The starting design is an 88-residue helical minibinder set against a nucleotidyltransferase from Bacteroidota, possibly just one domain of it.

Target: MANNTSDSLLTVCKLLQKYQVLYLLVGGTAVALNGYFRLSINDSGELTDKPDIDVWFNPTYENYFKLIGVIEELDYDVSEYKNEKSPNPHSSFFKLKFDEFSLDLIPQIKAPVKFIDAYKRKDTIEIEGISINVIGYPDLILDKQALGRKKDLDDVQQLKNLKNKN

Starting binder: SALEELKAALKEALEAIKENGSAAAVSEESLRYIFRLYYGVIFAVREINPDLAPQLEEESQEMEENMSVDEQLDHIEETVKKIEEALQ

In silico complex, binder last:
């Protein structure tokens, strides 16, 4: 059976697939999928084993409104988003807290990479019949380096070590 | 219906832009409102003609990525006409 992190990830990715959202898993989620798992750090800087799922979406209006559907189906209150008459996808960051996981939906990453270019370089994996789109290794490295926090640079080193071991 | 109400609001918003001059003068807020109404219409098509909806959504994604504001407004008008013809 999949662990709690895998169940939460599959729930999110199944909905993203259902709504046909163009997205890439990034951040700690992408690091874990490349074989290096570590505990998440919560907003107060403490380690936690609650999954923190990081999703970079293509910030078109189409994907923005599809994401509102995803969020609503996850039983999160979307009234604020539905009441916005002039939403701006490029500046819409969703930080969603659930009992079992946290979900960040972001319109841009730190690395100077366009979404559509990164999407062409994506890794696609299948788990239990669900397609999962992950930022490609080179772009993940670039983003972690651009973020530049100690944990991000540690991630870069671990990812490079795994690649060197073959 | 929800589709007819959204279409009417979208057409009214598009006409208001034409009365105020060229598309080059379209404010970002007005354009965002147009897109909110447009995707309301597009997603309503899923309920009525699910075979048409994927094509419209793919074309709309390409419109957002590749077209200028003037071209986007033209595309939006043409797509509404396409929907009306398809649903008659």
């Amino acid at each position: 059976m999949a662990n709690n992190t895998s169940d939460s990830l599959l729930t999110v990715c199944k909905l993203l697939q259902k709504y046909q959202v163009l997205y890439l898993l990034v951040g700690g989620t992408a690091v874990a999928l490349n074989g290096y798992f570590r505990l998440s750090i919560n907003d107060s800087g403490e380690l936690t084993d609650k999954p923190d799922i990081d999703v970079w979406f293509n910030p078109t209006y189409e994907n923005y409104f599809k994401l509102i559907g995803v969020i609503e189906e996850l039983d999160y209150d979307v009234s604020e988003y539905k009441n916005e008459k002039s939403p701006n996808p490029h500046s819409s960051f969703f930080k969603l807290k659930f009992d079992e996981f946290s979900l960040d939906l972001i319109p841009q990453i730190k690395a100077p990479v366009k979404f559509i270019d990164a999407y062409k370089r994506k890794d696609t994996i299948e788990i239990e019949g669900i397609s999962i789109n992950v930022i490609g290794y080179p772009d993940l490295i670039l983003d972690k380096q651009a973020l530049g926090r100690k944990k991000d640079l540690d991630d870069v080193q671990q990812l490079k070590n795994l690649k060197n071991k073959n | 219906s929800a589709l007819e109400e959204l279409k009417a609001a979208l057409k009214e918003a598009l006409e208001a832009i034409k009365e105020n001059g060229s598309a080059a003068a379209v404010s970002e807020e007005s354009l965002r409102y147009i897109f909110r109404l447009y995707y309301g219409v597009i997603f309503a098509v899923r309920e009525i003609n699910p075979d048409l909806a994927p094509q419209l959504e793919e074309e709309s994604q390409e419109m957002e990525e590749n077209m200028s504001v003037d071209e986007q407004l033209d595309h939006i008008e043409e797509t509404v006409k396409k929907i009306e013809e398809a649903l008659q």

The binder's helix 2 lays F35, Y39 and F43 across target Y61, E62, F65 and K66, while its R32 and R36 reach the target's 84–88 loop. Helix 3 adds polar contacts from target N58 to K66.

Every structure and binding outcome here is computed, not measured. Each round mutates the reference, the best design so far. Residues belong to the binder unless marked as the target's.

## Round 1

Q: Does S60K gain or lose predicted affinity compared with the reference?

A: It loses a great deal. S60, on helix 3, only grazes target E62, and the lysine variant has no reliable pose. That faint contact does not explain the loss.

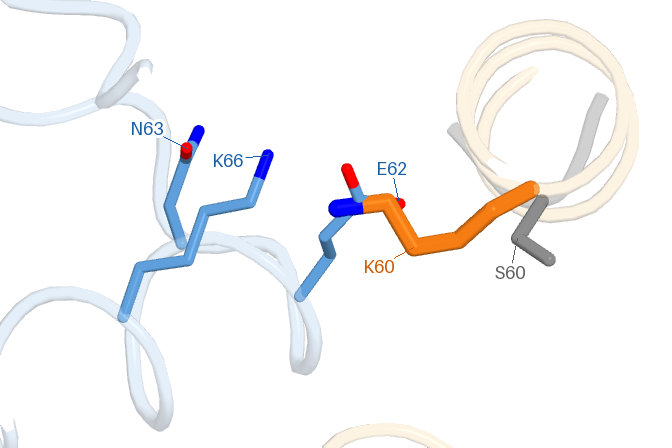
S60K overlaid on the reference pose, with the old side chain gray, the new one orange and target E62, N63 and K66 blue. Dashes in these pictures mark polar contacts in a single prediction; some don't hold up in repeat predictions, and the text doesn't count them.

## Round 2

Q: Does R32K+E64K+E65W compromise predicted binding?

A: Yes, severely. R32 rests on target Y61 and the 84–88 loop, E64 hydrogen-bonds to the backbone of target Y61 and E62, and E65 bonds to target N58. The variant cannot be placed reliably, and no single mutation can be blamed.

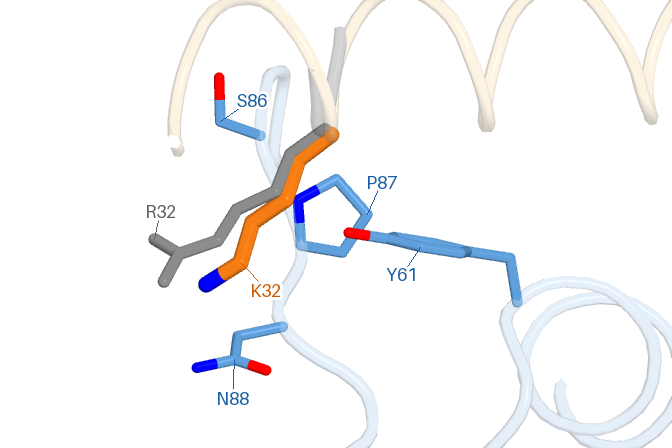
R32K overlaid on the reference pose near target Y61, S86, P87 and N88.

## Round 3

Q: Does L6A compromise predicted recognition of the target?

A: No, recognition improves, and L6A is carried forward. Neither side chain at this helix 1 position keeps contact with the target, so any benefit is presumably indirect.

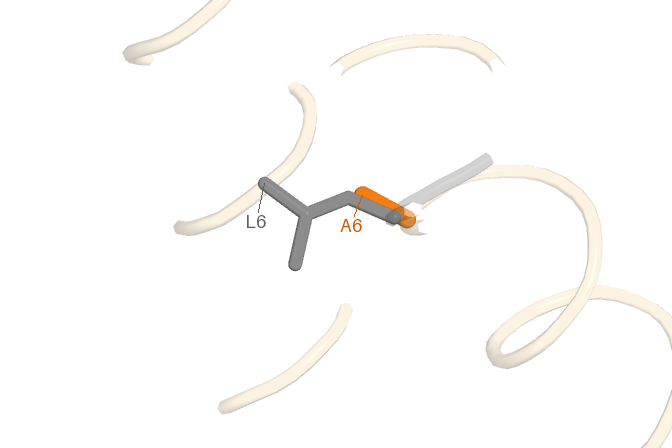
L6A, with no target residue close enough to draw.

## Round 4

Q: Is L56D expected to make the binder stick better?

A: Yes, predicted binding improves, and L56D joins the reference. This loop position has no lasting target contact before or after, but the interface shifts. R46 moves from beside the like-charged target K66 into a salt bridge with target E62, while Q61 and E65 gain hydrogen bonds to target N58 and H90, respectively. Y39 and Q61 lose their bonds to target E62. Better charge pairing may contribute.

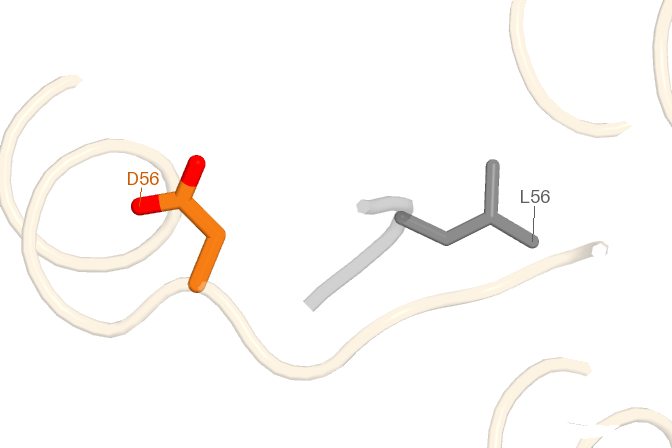
L56D, with the earlier binder overlaid on the variant's pose and no target residue close enough to draw.

## Round 5

Q: Does Y39F+S60K+H75F gain or lose predicted affinity?

A: It gains, and all three are kept. F39 preserves tyrosine's packing on target Y61, E62 and F65, shedding a hydroxyl that had already lost its bond. K60 replaces serine's hydrogen bond to target E62 with a salt bridge. Position 75, on helix 4, stays out of steady contact. Against this, K60 and R46 sit near the positive target K66, which loses its salt bridge with E57.

No one mutation can take the credit. Since S60K alone fares badly in round 1, its effect appears to depend on context.

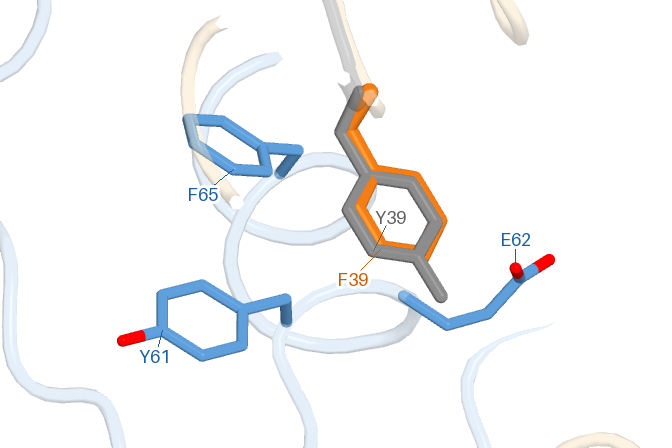
Y39F beside target Y61, E62 and F65.

## Round 6

Q: Does R36V compromise predicted binding?

A: Yes, heavily. R36 lies against target F65, K85 and P87 and hydrogen-bonds to the backbone of target K82 and E84. Valine retains only the contact with target P87, probably because it lacks arginine's reach and hydrogen-bond donors.

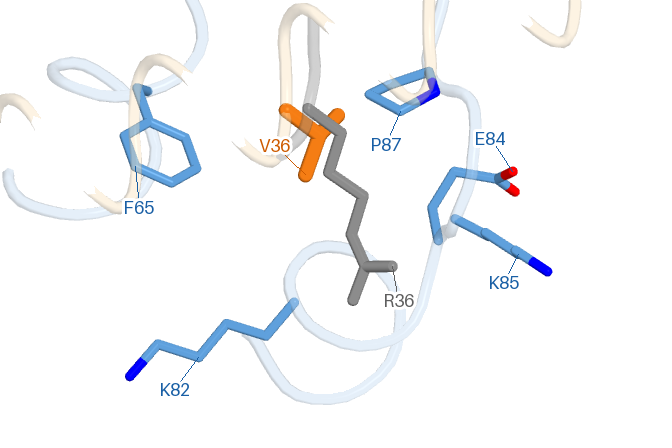
R36V with target F65, K82, E84, K85 and P87.

## Round 7

Q: Does Y33F compromise predicted recognition?

A: Yes, sharply. Both rings at this helix 2 position lean on target K85. The hydroxyl seems to matter, but the contacts do not show why.

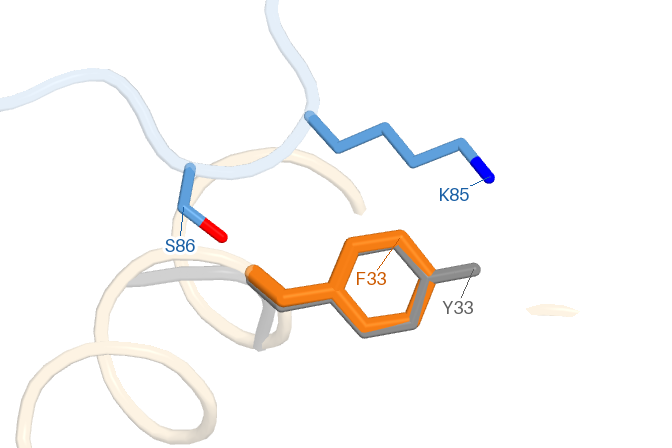
Y33F beside target K85 and S86.

## Round 8

Q: Would E29Y+R32P+E65D make the binder stick better in the model?

A: No, predicted binding is far worse, with no dependable pose. In the reference, E29 has a backbone hydrogen bond with target S86, R32 touches target S86 and N88, and E65 meets target T60 and H90. Proline could distort helix 2 and aspartate has less reach, but the effects cannot be separated.

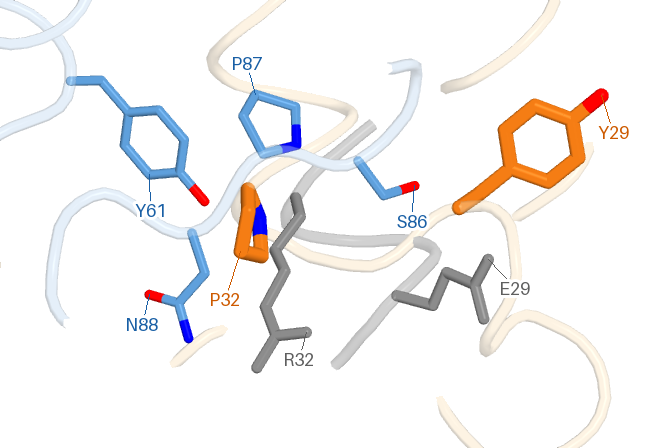
R32P and E29Y overlaid on the reference pose near target Y61, S86, P87 and N88.

## Round 9

Q: Does F35Y+F43L+E64I gain or lose predicted affinity?

A: It loses heavily and has no convincing pose. F35 normally meets target Y61, and F43 covers target F65 and K66. Isoleucine's side chain cannot make E64's hydrogen bonds to the target backbone, though any of the three changes could be responsible.

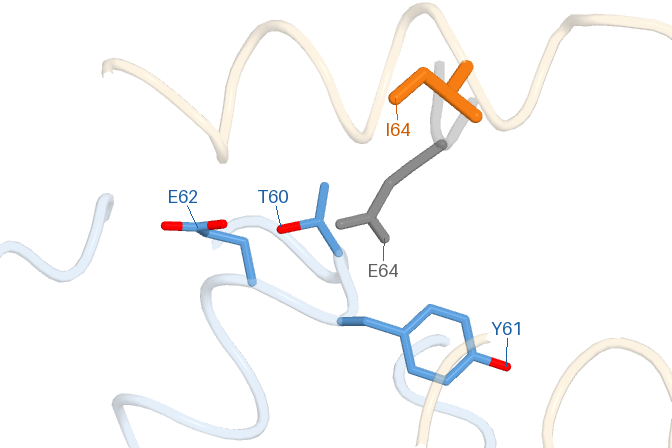
E64I overlaid on the reference pose near target T60, Y61 and E62.

## Round 10

Q: Does Q61Y compromise predicted binding?

A: Yes, greatly. Q61, on helix 3, hydrogen-bonds to target N58 and touches target I116. The variant has no reliable placement, perhaps because a bulky ring cannot fit where the slim amide does.

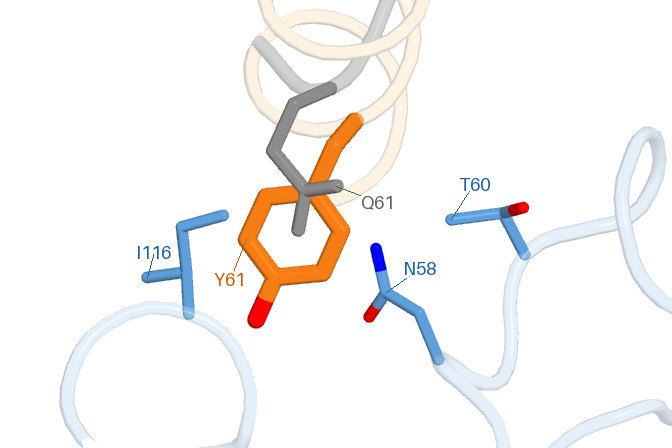
Q61Y with target N58, T60 and I116.

## Round 11

Q: Does E29Y compromise predicted recognition?

A: Yes, severely, leaving no trustworthy pose. E29's only contact is its backbone hydrogen bond with target S86, which hardly explains so large a loss. This mutation alone could account for round 8.

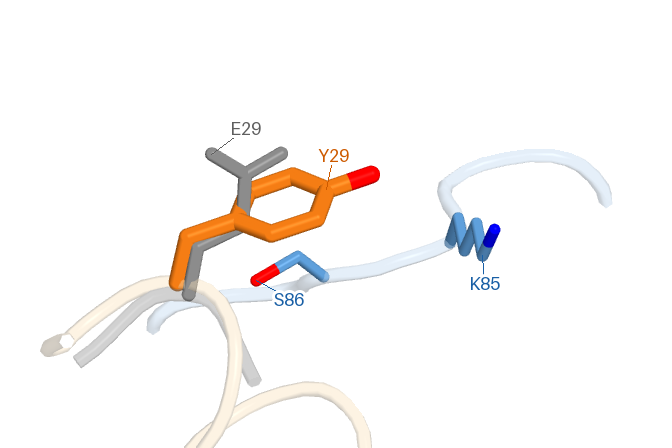
E29Y beside target K85 and S86.

## Round 12

Q: Is F35V expected to tighten binding?

A: No, predicted binding is much worse, and the pose becomes uncertain. Valine is probably too short to replace phenylalanine's ring against target Y61.

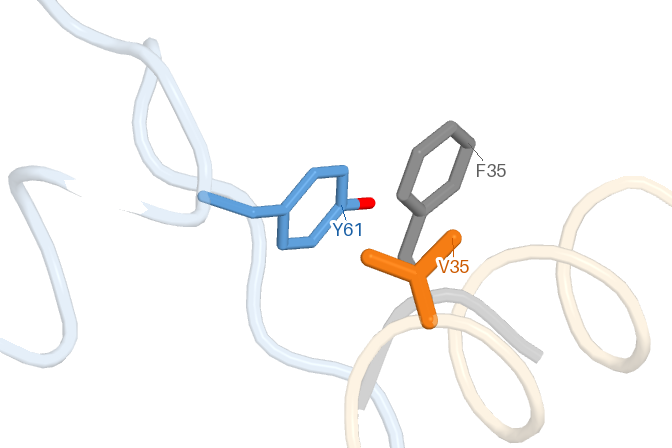
F35V beside target Y61.

## Round 13

Q: Does F39H gain or lose predicted affinity?

A: It loses a lot, although histidine still touches target Y61, E62 and F65. A smaller, more polar ring likely suits this aromatic patch less well than the six-membered ring of phenylalanine or tyrosine.

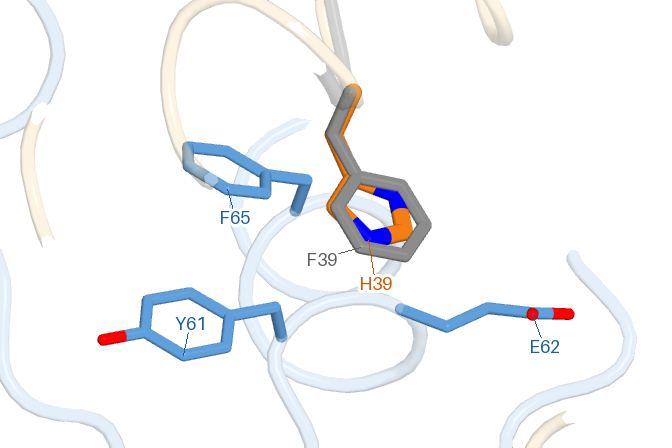
F39H with target Y61, E62 and F65.

## Round 14

Q: Does F35L compromise predicted binding?

A: Yes, though less than F35V does. Leucine keeps the contact with target Y61. The order of phenylalanine, leucine, then valine suggests that hydrophobic reach helps and an aromatic face helps more.

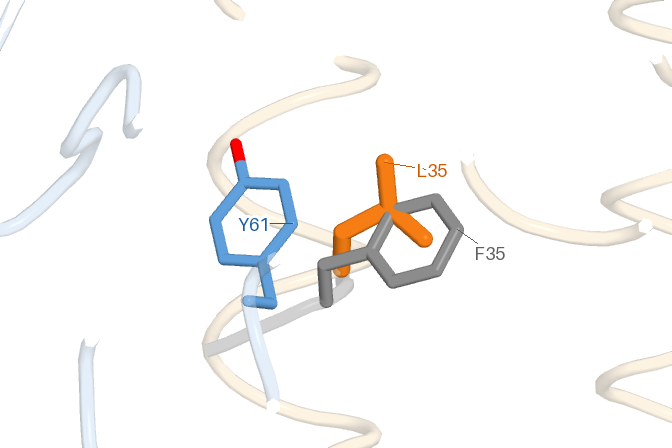
F35L beside target Y61.

## Round 15

Q: Does F43Y compromise predicted recognition?

A: Yes, badly. Tyrosine stays on target F65 and adds a hydrogen bond to the backbone of target E62, but gives up packing on target K66. R46 also moves away from that lysine. The hydroxyl may shift the ring at a cost that neither the new bond nor the eased repulsion repays.

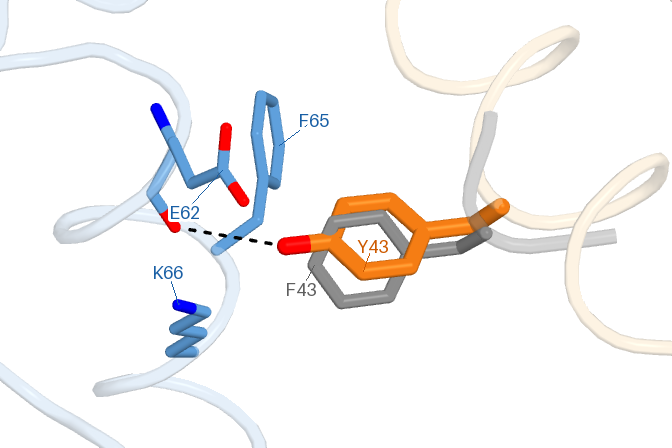
F43Y with target E62, F65 and K66.

## Round 16

Q: Would R36Y improve the binder's modelled grip?

A: No, predicted binding is far weaker, with no settled pose. Together with R36V, this suggests that bulk cannot replace arginine's flexible reach to the backbone of target K82 and E84.

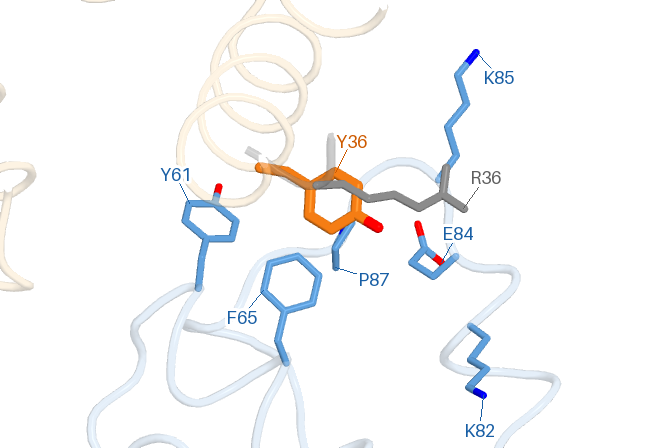
R36Y with target Y61, F65, K82, E84, K85 and P87.

## Round 17

Q: Does E29H+R36E+E64K gain or lose predicted affinity?

A: It loses greatly and cannot be placed with confidence. E29's link to target S86 is at stake, and the two charge reversals swap a hydrogen-bond donor for an acceptor at 36 and the opposite at 64. Both likely mismatch the target backbone, but neither is tested alone.

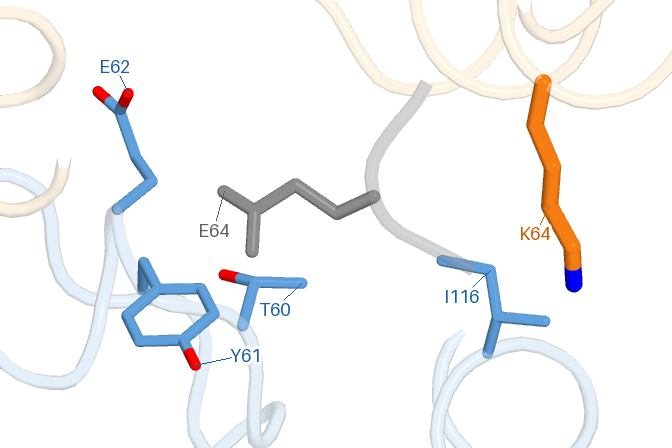
E64K overlaid on the reference pose near target T60, Y61, E62 and I116.

## Round 18

Q: Does K60Y compromise predicted binding?

A: Yes, severely, and no reliable pose emerges. Tyrosine cannot form K60's salt bridge with target E62. Since uncharged serine serves in earlier references, the ring's bulk may matter too.

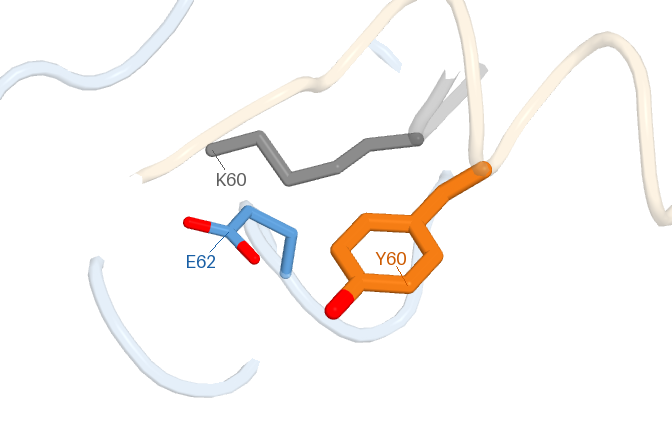
K60Y overlaid on the reference pose near target E62.

## What this target wants

The best design comes from round 5 and carries L6A+Y39F+L56D+S60K+H75F. Its interface is confidently modelled, and its predicted binding is far better than the starting design's.

Final binder: SALEEAKAALKEALEAIKENGSAAAVSEESLRYIFRLYFGVIFAVREINPDLAPQDEEEKQEMEENMSVDEQLDFIEETVKKIEEALQ

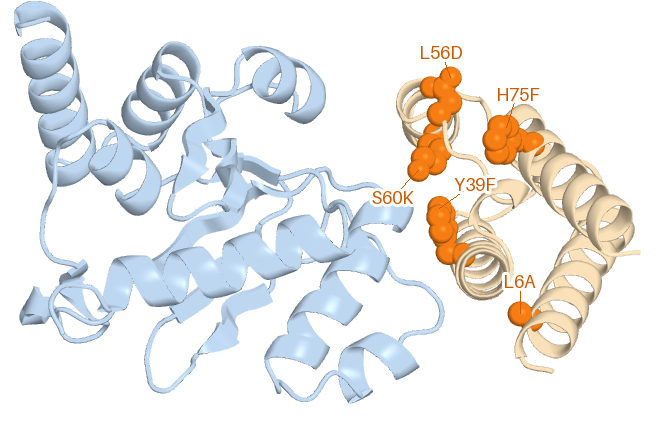
The final complex, with the target pale blue, the binder pale orange and the side chains that differ from the start as orange spheres.

The predictions favor phenylalanines at 35, 39 and 43 over the target's Y61, F65 and K66 surface. Along the target's 82–88 stretch, they favor arginine at 36 for backbone bonding, tyrosine at 33 and glutamate at 29. Q61 supplies an amide for target N58, while R46 and K60 pair with target E62, although lysine at 60 succeeds only alongside other changes. R32, E64 and E65 look worth keeping, but are only ever changed in combinations. Away from the interface, A6 and D56 each help.

The predictions argue against smaller side chains at 35, histidine at 39, valine at 36, and tyrosine at 29, 36, 43, 60 or 61. Even one hydroxyl, removed at 33 or added at 43, carries a large predicted cost.